Side-chain replacements in a nanobody against a bacterial GFA family protein

A glutamate on a helix of this bacterial GFA family protein lay at the heart of the site, met by residues from both CDR1 and CDR2 of the starting nanobody. Around it were strands and loops bearing polar groups and a hydrophobic patch.

Target sequence: MILGSCLCGLVKYQSDMLVGPIIFCHCSFCRKSSSSSFSSNSIVDKDTFKVVEGEEYIQTYESSPGKVRHFCSNCHTQLFHSKEGVDKITLKLGTVDTITQDISGLEKFHINCESDRVLTQYENLPKYELGKK

Starting nanobody: QVQLVESGGGLVQAGGSLRLSCAASGYISRFNAIGWFRQAPGKEREGVAAMYVFTGTTLYADSVKGRFTISRDKGKNTVYLQMDSLKPEDTATYYCAAARSTKGFEGYEQWGQGTQVTVSS

Predicted structure:
Amino acid sequence: MILGSCLCGLVKYQSDMLVGPIIFCHCSFCRKSSSSSFSSNSIVDKDTFKVVEGEEYIQTYESSPGKVRHFCSNCHTQLFHSKEGVDKITLKLGTVDTITQDISGLEKFHINCESDRVLTQYENLPKYELGKK
Amino acid sequence: QVQLVESGGGLVQAGGSLRLSCAASGYISRFNAIGWFRQAPGKEREGVAAMYVFTGTTLYADSVKGRFTISRDKGKNTVYLQMDSLKPEDTATYYCAAARSTKGFEGYEQWGQGTQVTVSS
């Protein structure tokens, strides 16, 4: 079971499970649409994905032919993107509230690193439980 | 830019049926919603039927519930309005419209040219 929502809570979705790898995409469309150094994504089957609240608050943007990003019109959170003719949905993993699936076995990798080589080295930086003092 | 083109209008007897088509020049999935509106002479344009493109959820004006059905072809950029049990009051120019963000019948931003439907008694 996957449950997710936008920042303001107006849009809520559910799905069954992640069926693809966890992908960190560095392309300019992903960076700009998420306002981040990369987007964090995975795949669900379209047949299992359901918007359970707030479909009227979804705003769409076609970022390239047939590729559509779905945002909350109130808080502007990107929830997922879809592609014409593809039976899969790409979830923006930052919007996931609950996931009961064991994801430890899923493949994880970065793509499109040519677009942002400066930011691909995050894994070896200091980590603080709270803000840096 | 996506263009919307309506077709299938015409003259029909009361109680008859028509099927309107709205062909898009690009992917209708770029819109959150697509819908049908109508305008009779001397009246304001009103919403008739709409569909949230991704979920398939539909909504209808009360005056057409049970008589009109909005649908789309999967894999084609065409939306339909099946109009059954037509009444003279349904006589109007029918427009296809689309919105990237909408609530009910508000917020539609892309419009077709319209197709005439005339229902005679």

Both chains are numbered sequentially, without an antibody numbering scheme. All structures and effects here were computed, and none was confirmed by experiment.

That glutamate, target E55, was contacted by binder N32, Y52, T55 and T57. Nearby, binder R30 and R100 hydrogen-bonded through their backbones to target T60, while binder Y27 and S29 met target E84. Each mutant was compared with the parent sequence, meaning the best design up to that point.

S101Q, in CDR3, was predicted to stabilize the complex. The serine had only rested against target Q59. Glutamine kept that contact, reached target S73 and hydrogen-bonded to the backbone of target E56, while binder K103 settled against E56. The longer side chain probably brought a polar group within reach of the target backbone. This mutant became the parent sequence.

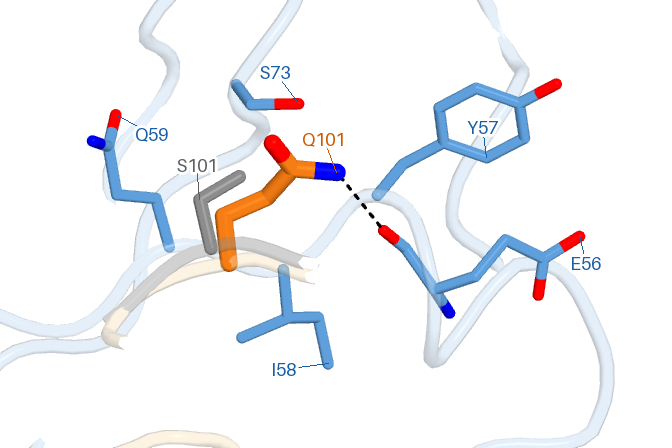
S101Q beside target E56, Y57, I58, Q59 and S73, with the old side chain gray, the new one orange and target residues blue. Dashes in these pictures mark polar contacts in a single prediction; a bond that most other predictions lack is treated as absent in the text.

K103F, two positions along, brought a large predicted loss. The lysine had lain against target E56, and with phenylalanine the model could not place the nanobody reliably. A flexible, positive side chain plausibly suited this acidic neighbor better than an uncharged ring.

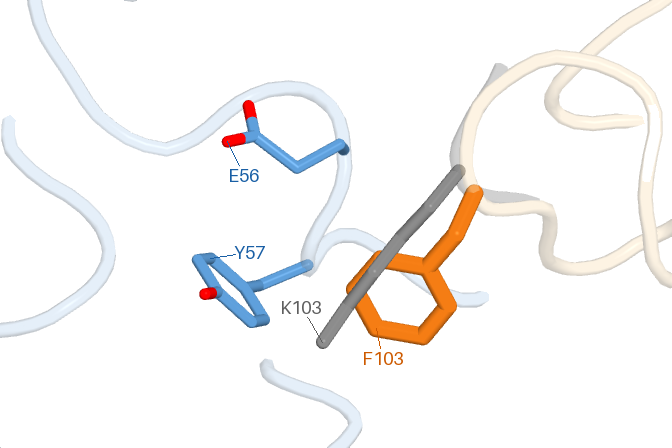
K103F with target E56 and Y57.

F54I, in CDR2, was predicted to impair binding. Phenylalanine had nestled among target K46, F49, H70, F80 and I89, and isoleucine retained all but K46. Binder N32 also lost its bond to target T60, and binder T57 let go of target E55, although binder T55 and Q101 added contacts. The smaller, branched side chain may have filled the patch less well and shifted neighboring residues.

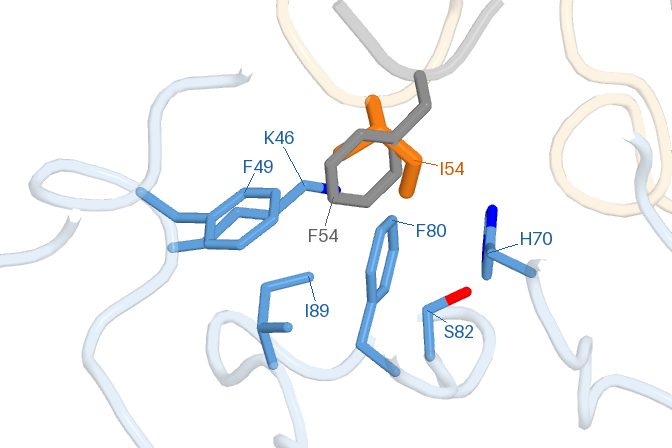
F54I among target K46, F49, H70, F80, S82 and I89.

N32L, in CDR1, made the nanobody far less likely to bind, by the model. Asparagine had hydrogen-bonded to the backbone of target E55 and I58, and through its own backbone to T60. The mutant had no dependable pose. Leucine is similar in size but has no side-chain hydrogen-bonding group, which suggested that shape alone was insufficient here.

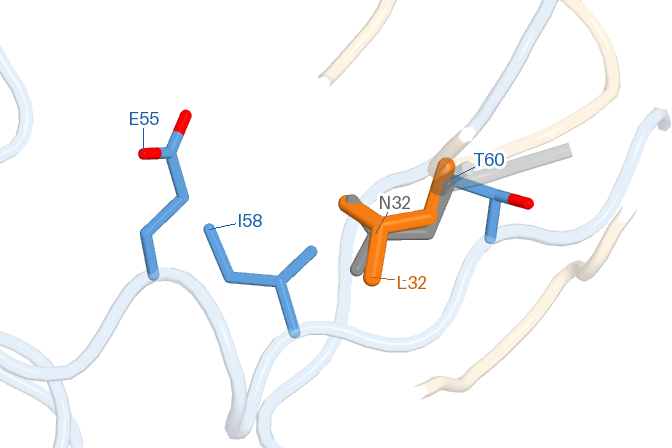
N32L with target E55, I58 and T60.

R30M was predicted to destabilize the complex. Methionine preserved the backbone bond to target T60 and still leaned on target E62, but could not form the arginine's salt bridge with E62. The bond from binder N32 to T60 also disappeared. The missing charge was a likely contributor.

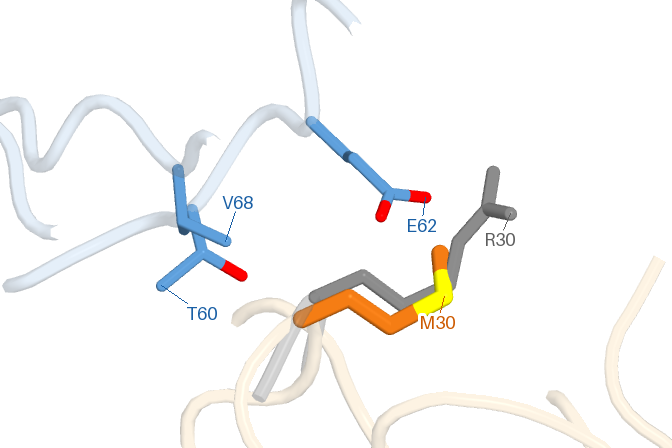
R30M with target T60, E62 and V68.

For T102Y, the predicted loss was large. This CDR3 threonine had only grazed target E56, yet tyrosine left the binding mode uncertain. So light a contact did not explain the result, although the loop may have been unable to accommodate a bulky ring.

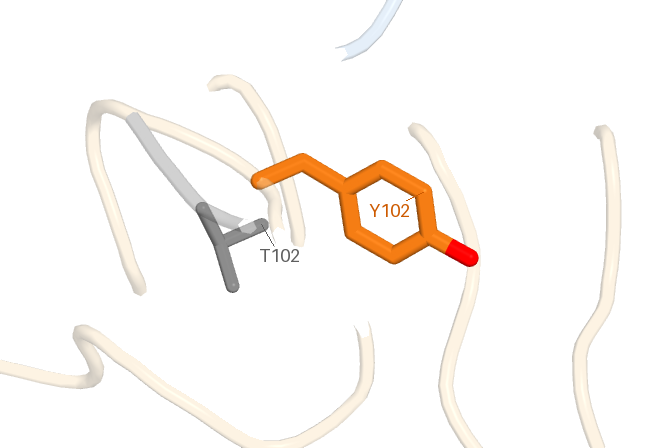
T102Y, with no target residue near enough to be drawn.

F31M/N32G was predicted to impair binding severely. Binder F31 had merely brushed target T60, whereas glycine removed the side chain with which N32 gripped the target backbone. No convincing pose emerged, and the effects of the two replacements could not be separated.

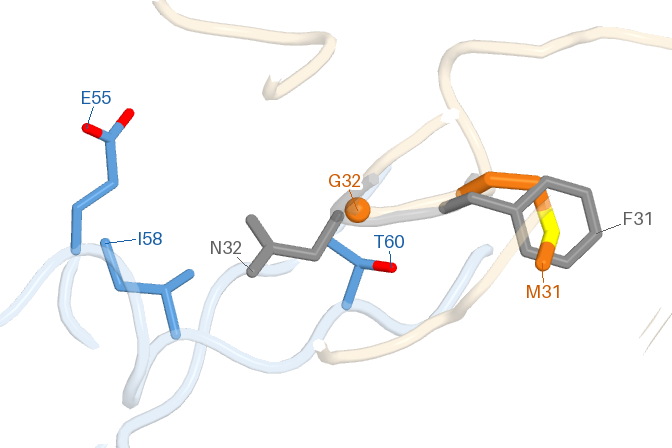
F31M/N32G with target E55, I58 and T60.

N32M/T102Y was predicted to destabilize the complex greatly. Methionine lacked the amide that had bonded to target E55 and I58, and the nanobody again found no reliable position. Because T102Y alone had done as much, this mutant revealed little about the methionine.

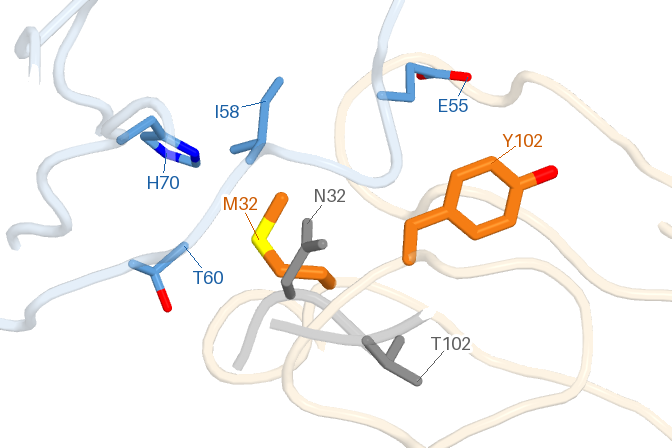
N32M/T102Y with target E55, I58, T60 and H70.

F31I on its own gave a large predicted loss, with no trustworthy pose. The phenylalanine's faint contact with target T60 could not account for this. Its ring may instead have supported the shape of CDR1, where it sat between the target-facing R30 and N32.

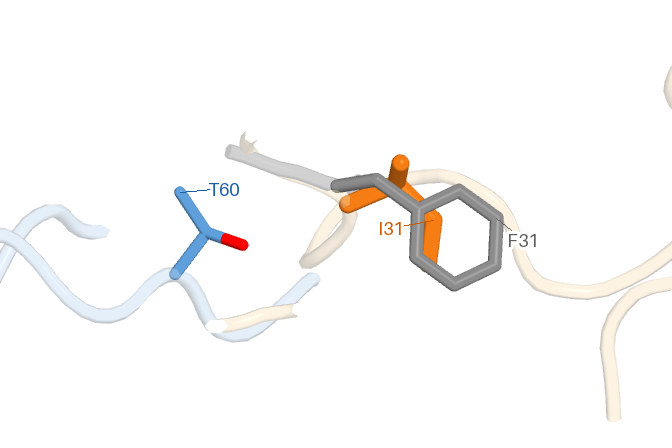
F31I, laid onto the parent's pose, with target T60.

Y27L/N32W was less likely to bind, by the model. Leucine still touched target G66 and E84 but lost the tyrosine's contact with P65. Tryptophan spread over target E55, I58, T60 and H70 and kept a hydrogen bond to the E55 backbone, but not those to I58 and T60. Binder S29 lost its bond to E84 and binder F54 its contact with H70, while binder T55 gained packing on E55. Tryptophan's ability to donate a hydrogen bond may explain why a pose survived, but neither replacement could be assigned the loss.

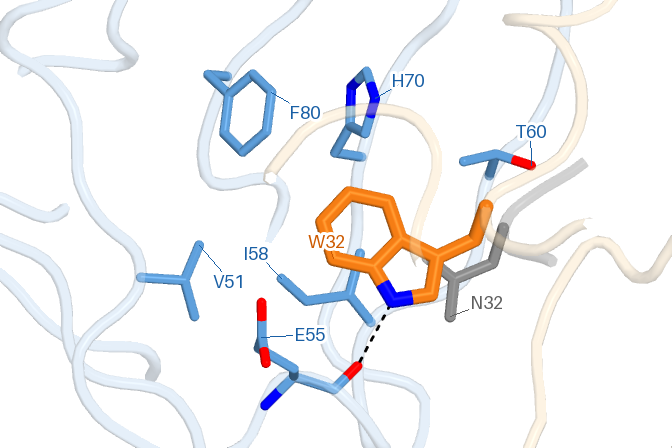
N32W, from Y27L/N32W, with target V51, E55, I58, T60, H70 and F80.

T57I, in CDR2, was predicted to impair binding. The threonine had touched and hydrogen-bonded to target E55. Isoleucine lay instead against target V51, I58 and F80, with the nanobody in a different pose. The hydroxyl may have helped set the original orientation, and the new hydrophobic contacts apparently did not compensate.

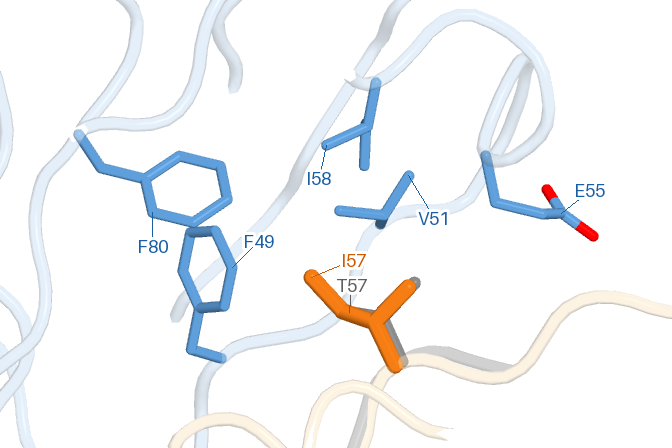
T57I, with the old binder laid onto the new pose, beside target F49, V51, E55, I58 and F80.

With R30Y, the model predicted a sharply destabilized complex. Tyrosine could not reproduce the salt bridge to target E62, and no clear pose was found. As methionine had cost less, a rigid ring may have added a problem of shape to the lost charge.

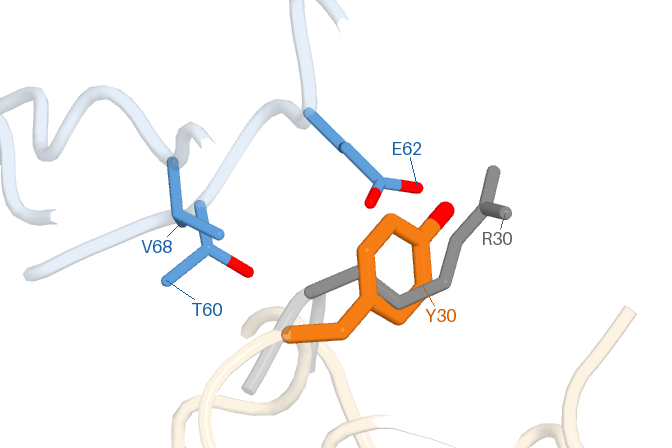
R30Y with target T60, E62 and V68.

I34V/T55M produced a predicted gain. Position 34, in CDR1, made no lasting target contact with either side chain. At binder position 55, methionine gave up the threonine's hydrogen bond to target E55 but extended its packing from V51 to K50 and E55, while binder T57 lost its packing on E55 and kept its hydrogen bond. The broader contact was a plausible source of the gain, though an indirect effect of valine could not be excluded. Both replacements entered the parent sequence.

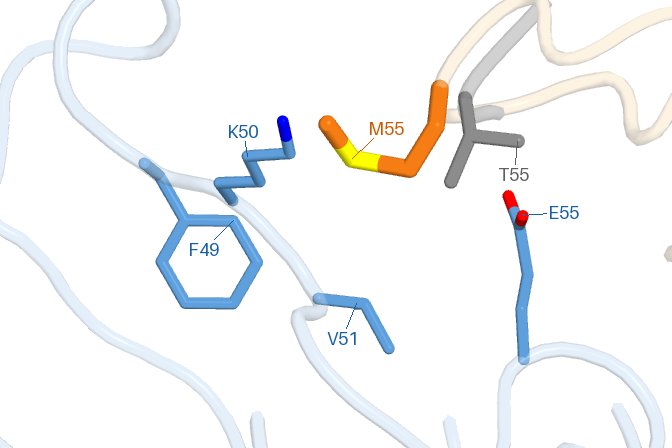
T55M, from I34V/T55M, with target F49, K50, V51 and E55.

R30H was predicted to impair binding greatly. Histidine, mostly uncharged at neutral pH, kept the backbone bond to target T60 and the contact with E62, but not the salt bridge. Methionine had made the same contacts, so these did not explain the larger loss.

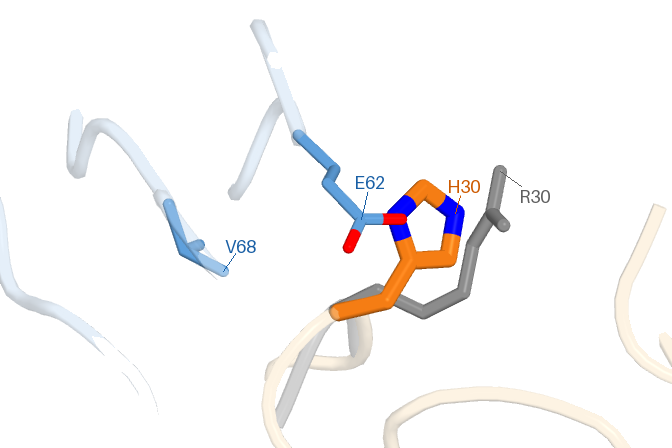
R30H with target E62 and V68.

T102A was predicted to improve binding. Like threonine, alanine scarcely reached target E56, but its neighbors gained: binder R100 made a further backbone hydrogen bond to target T60, and binder K103 bonded to target Y57. A smaller side chain may have let CDR3 settle more favorably, consistent with the result for tyrosine. The alanine was carried into the parent sequence.

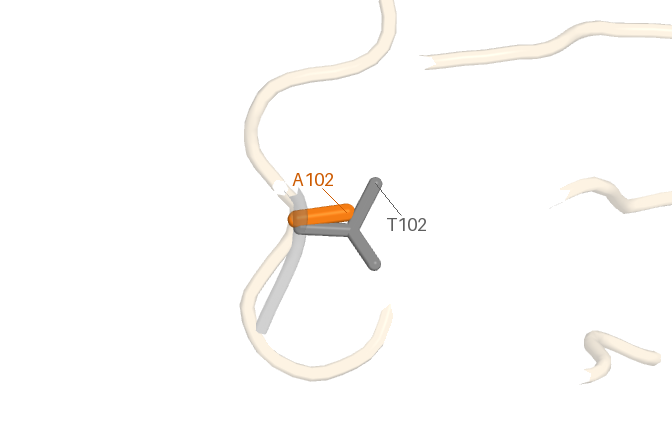
T102A, with no target residue within drawing distance.

R30F/Y52T left the nanobody much less likely to bind, by the model. It removed both the salt bridge to target E62 and the CDR2 ring that had covered target E55 and E56, and its placement was unresolved. The loss agreed with the other replacements of R30, so the role of Y52 remained open.

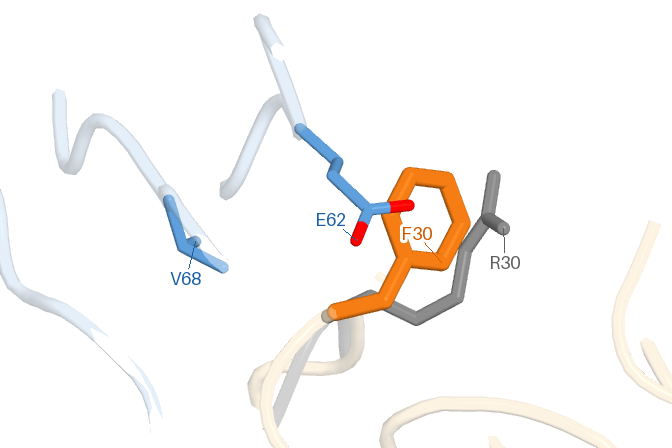
R30F, from R30F/Y52T, with target E62 and V68.

The best design overall carried I34V/T55M/S101Q/T102A. It had a confidently modelled interface and a large predicted gain over the starting nanobody.

Final nanobody: QVQLVESGGGLVQAGGSLRLSCAASGYISRFNAVGWFRQAPGKEREGVAAMYVFMGTTLYADSVKGRFTISRDKGKNTVYLQMDSLKPEDTATYYCAAARQAKGFEGYEQWGQGTQVTVSS

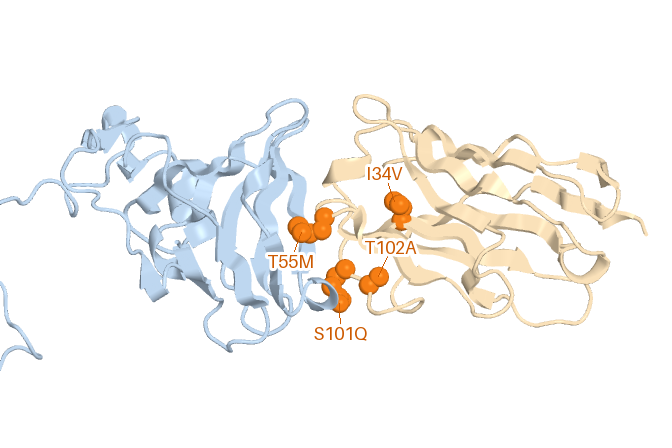
The whole final complex, with the target pale blue, the binder pale orange and side chains that differ from the start as orange spheres.

For this target, the predictions favored hydrogen bonds along the stretch from E55 to T60, flanked by charge pairing and hydrophobic packing. On the binder, that meant arginine at 30 for target E62, asparagine at 32 for the target backbone, phenylalanine at 54 for the patch around target F49 and F80, and a hydroxyl at 57 for target E55. Methionine at 55 was favored in the company of V34. In CDR3, the preference was for a long polar side chain at 101, a small one at 102 and lysine at 103 near target E56 and Y57. Binder Y27, S29, Y52 and R100 completed the interface but were never replaced individually. The predictions argued against rings at 30, 102 and 103, against purely hydrophobic side chains at 32 and 57, and against replacing F31, however little it touched the target.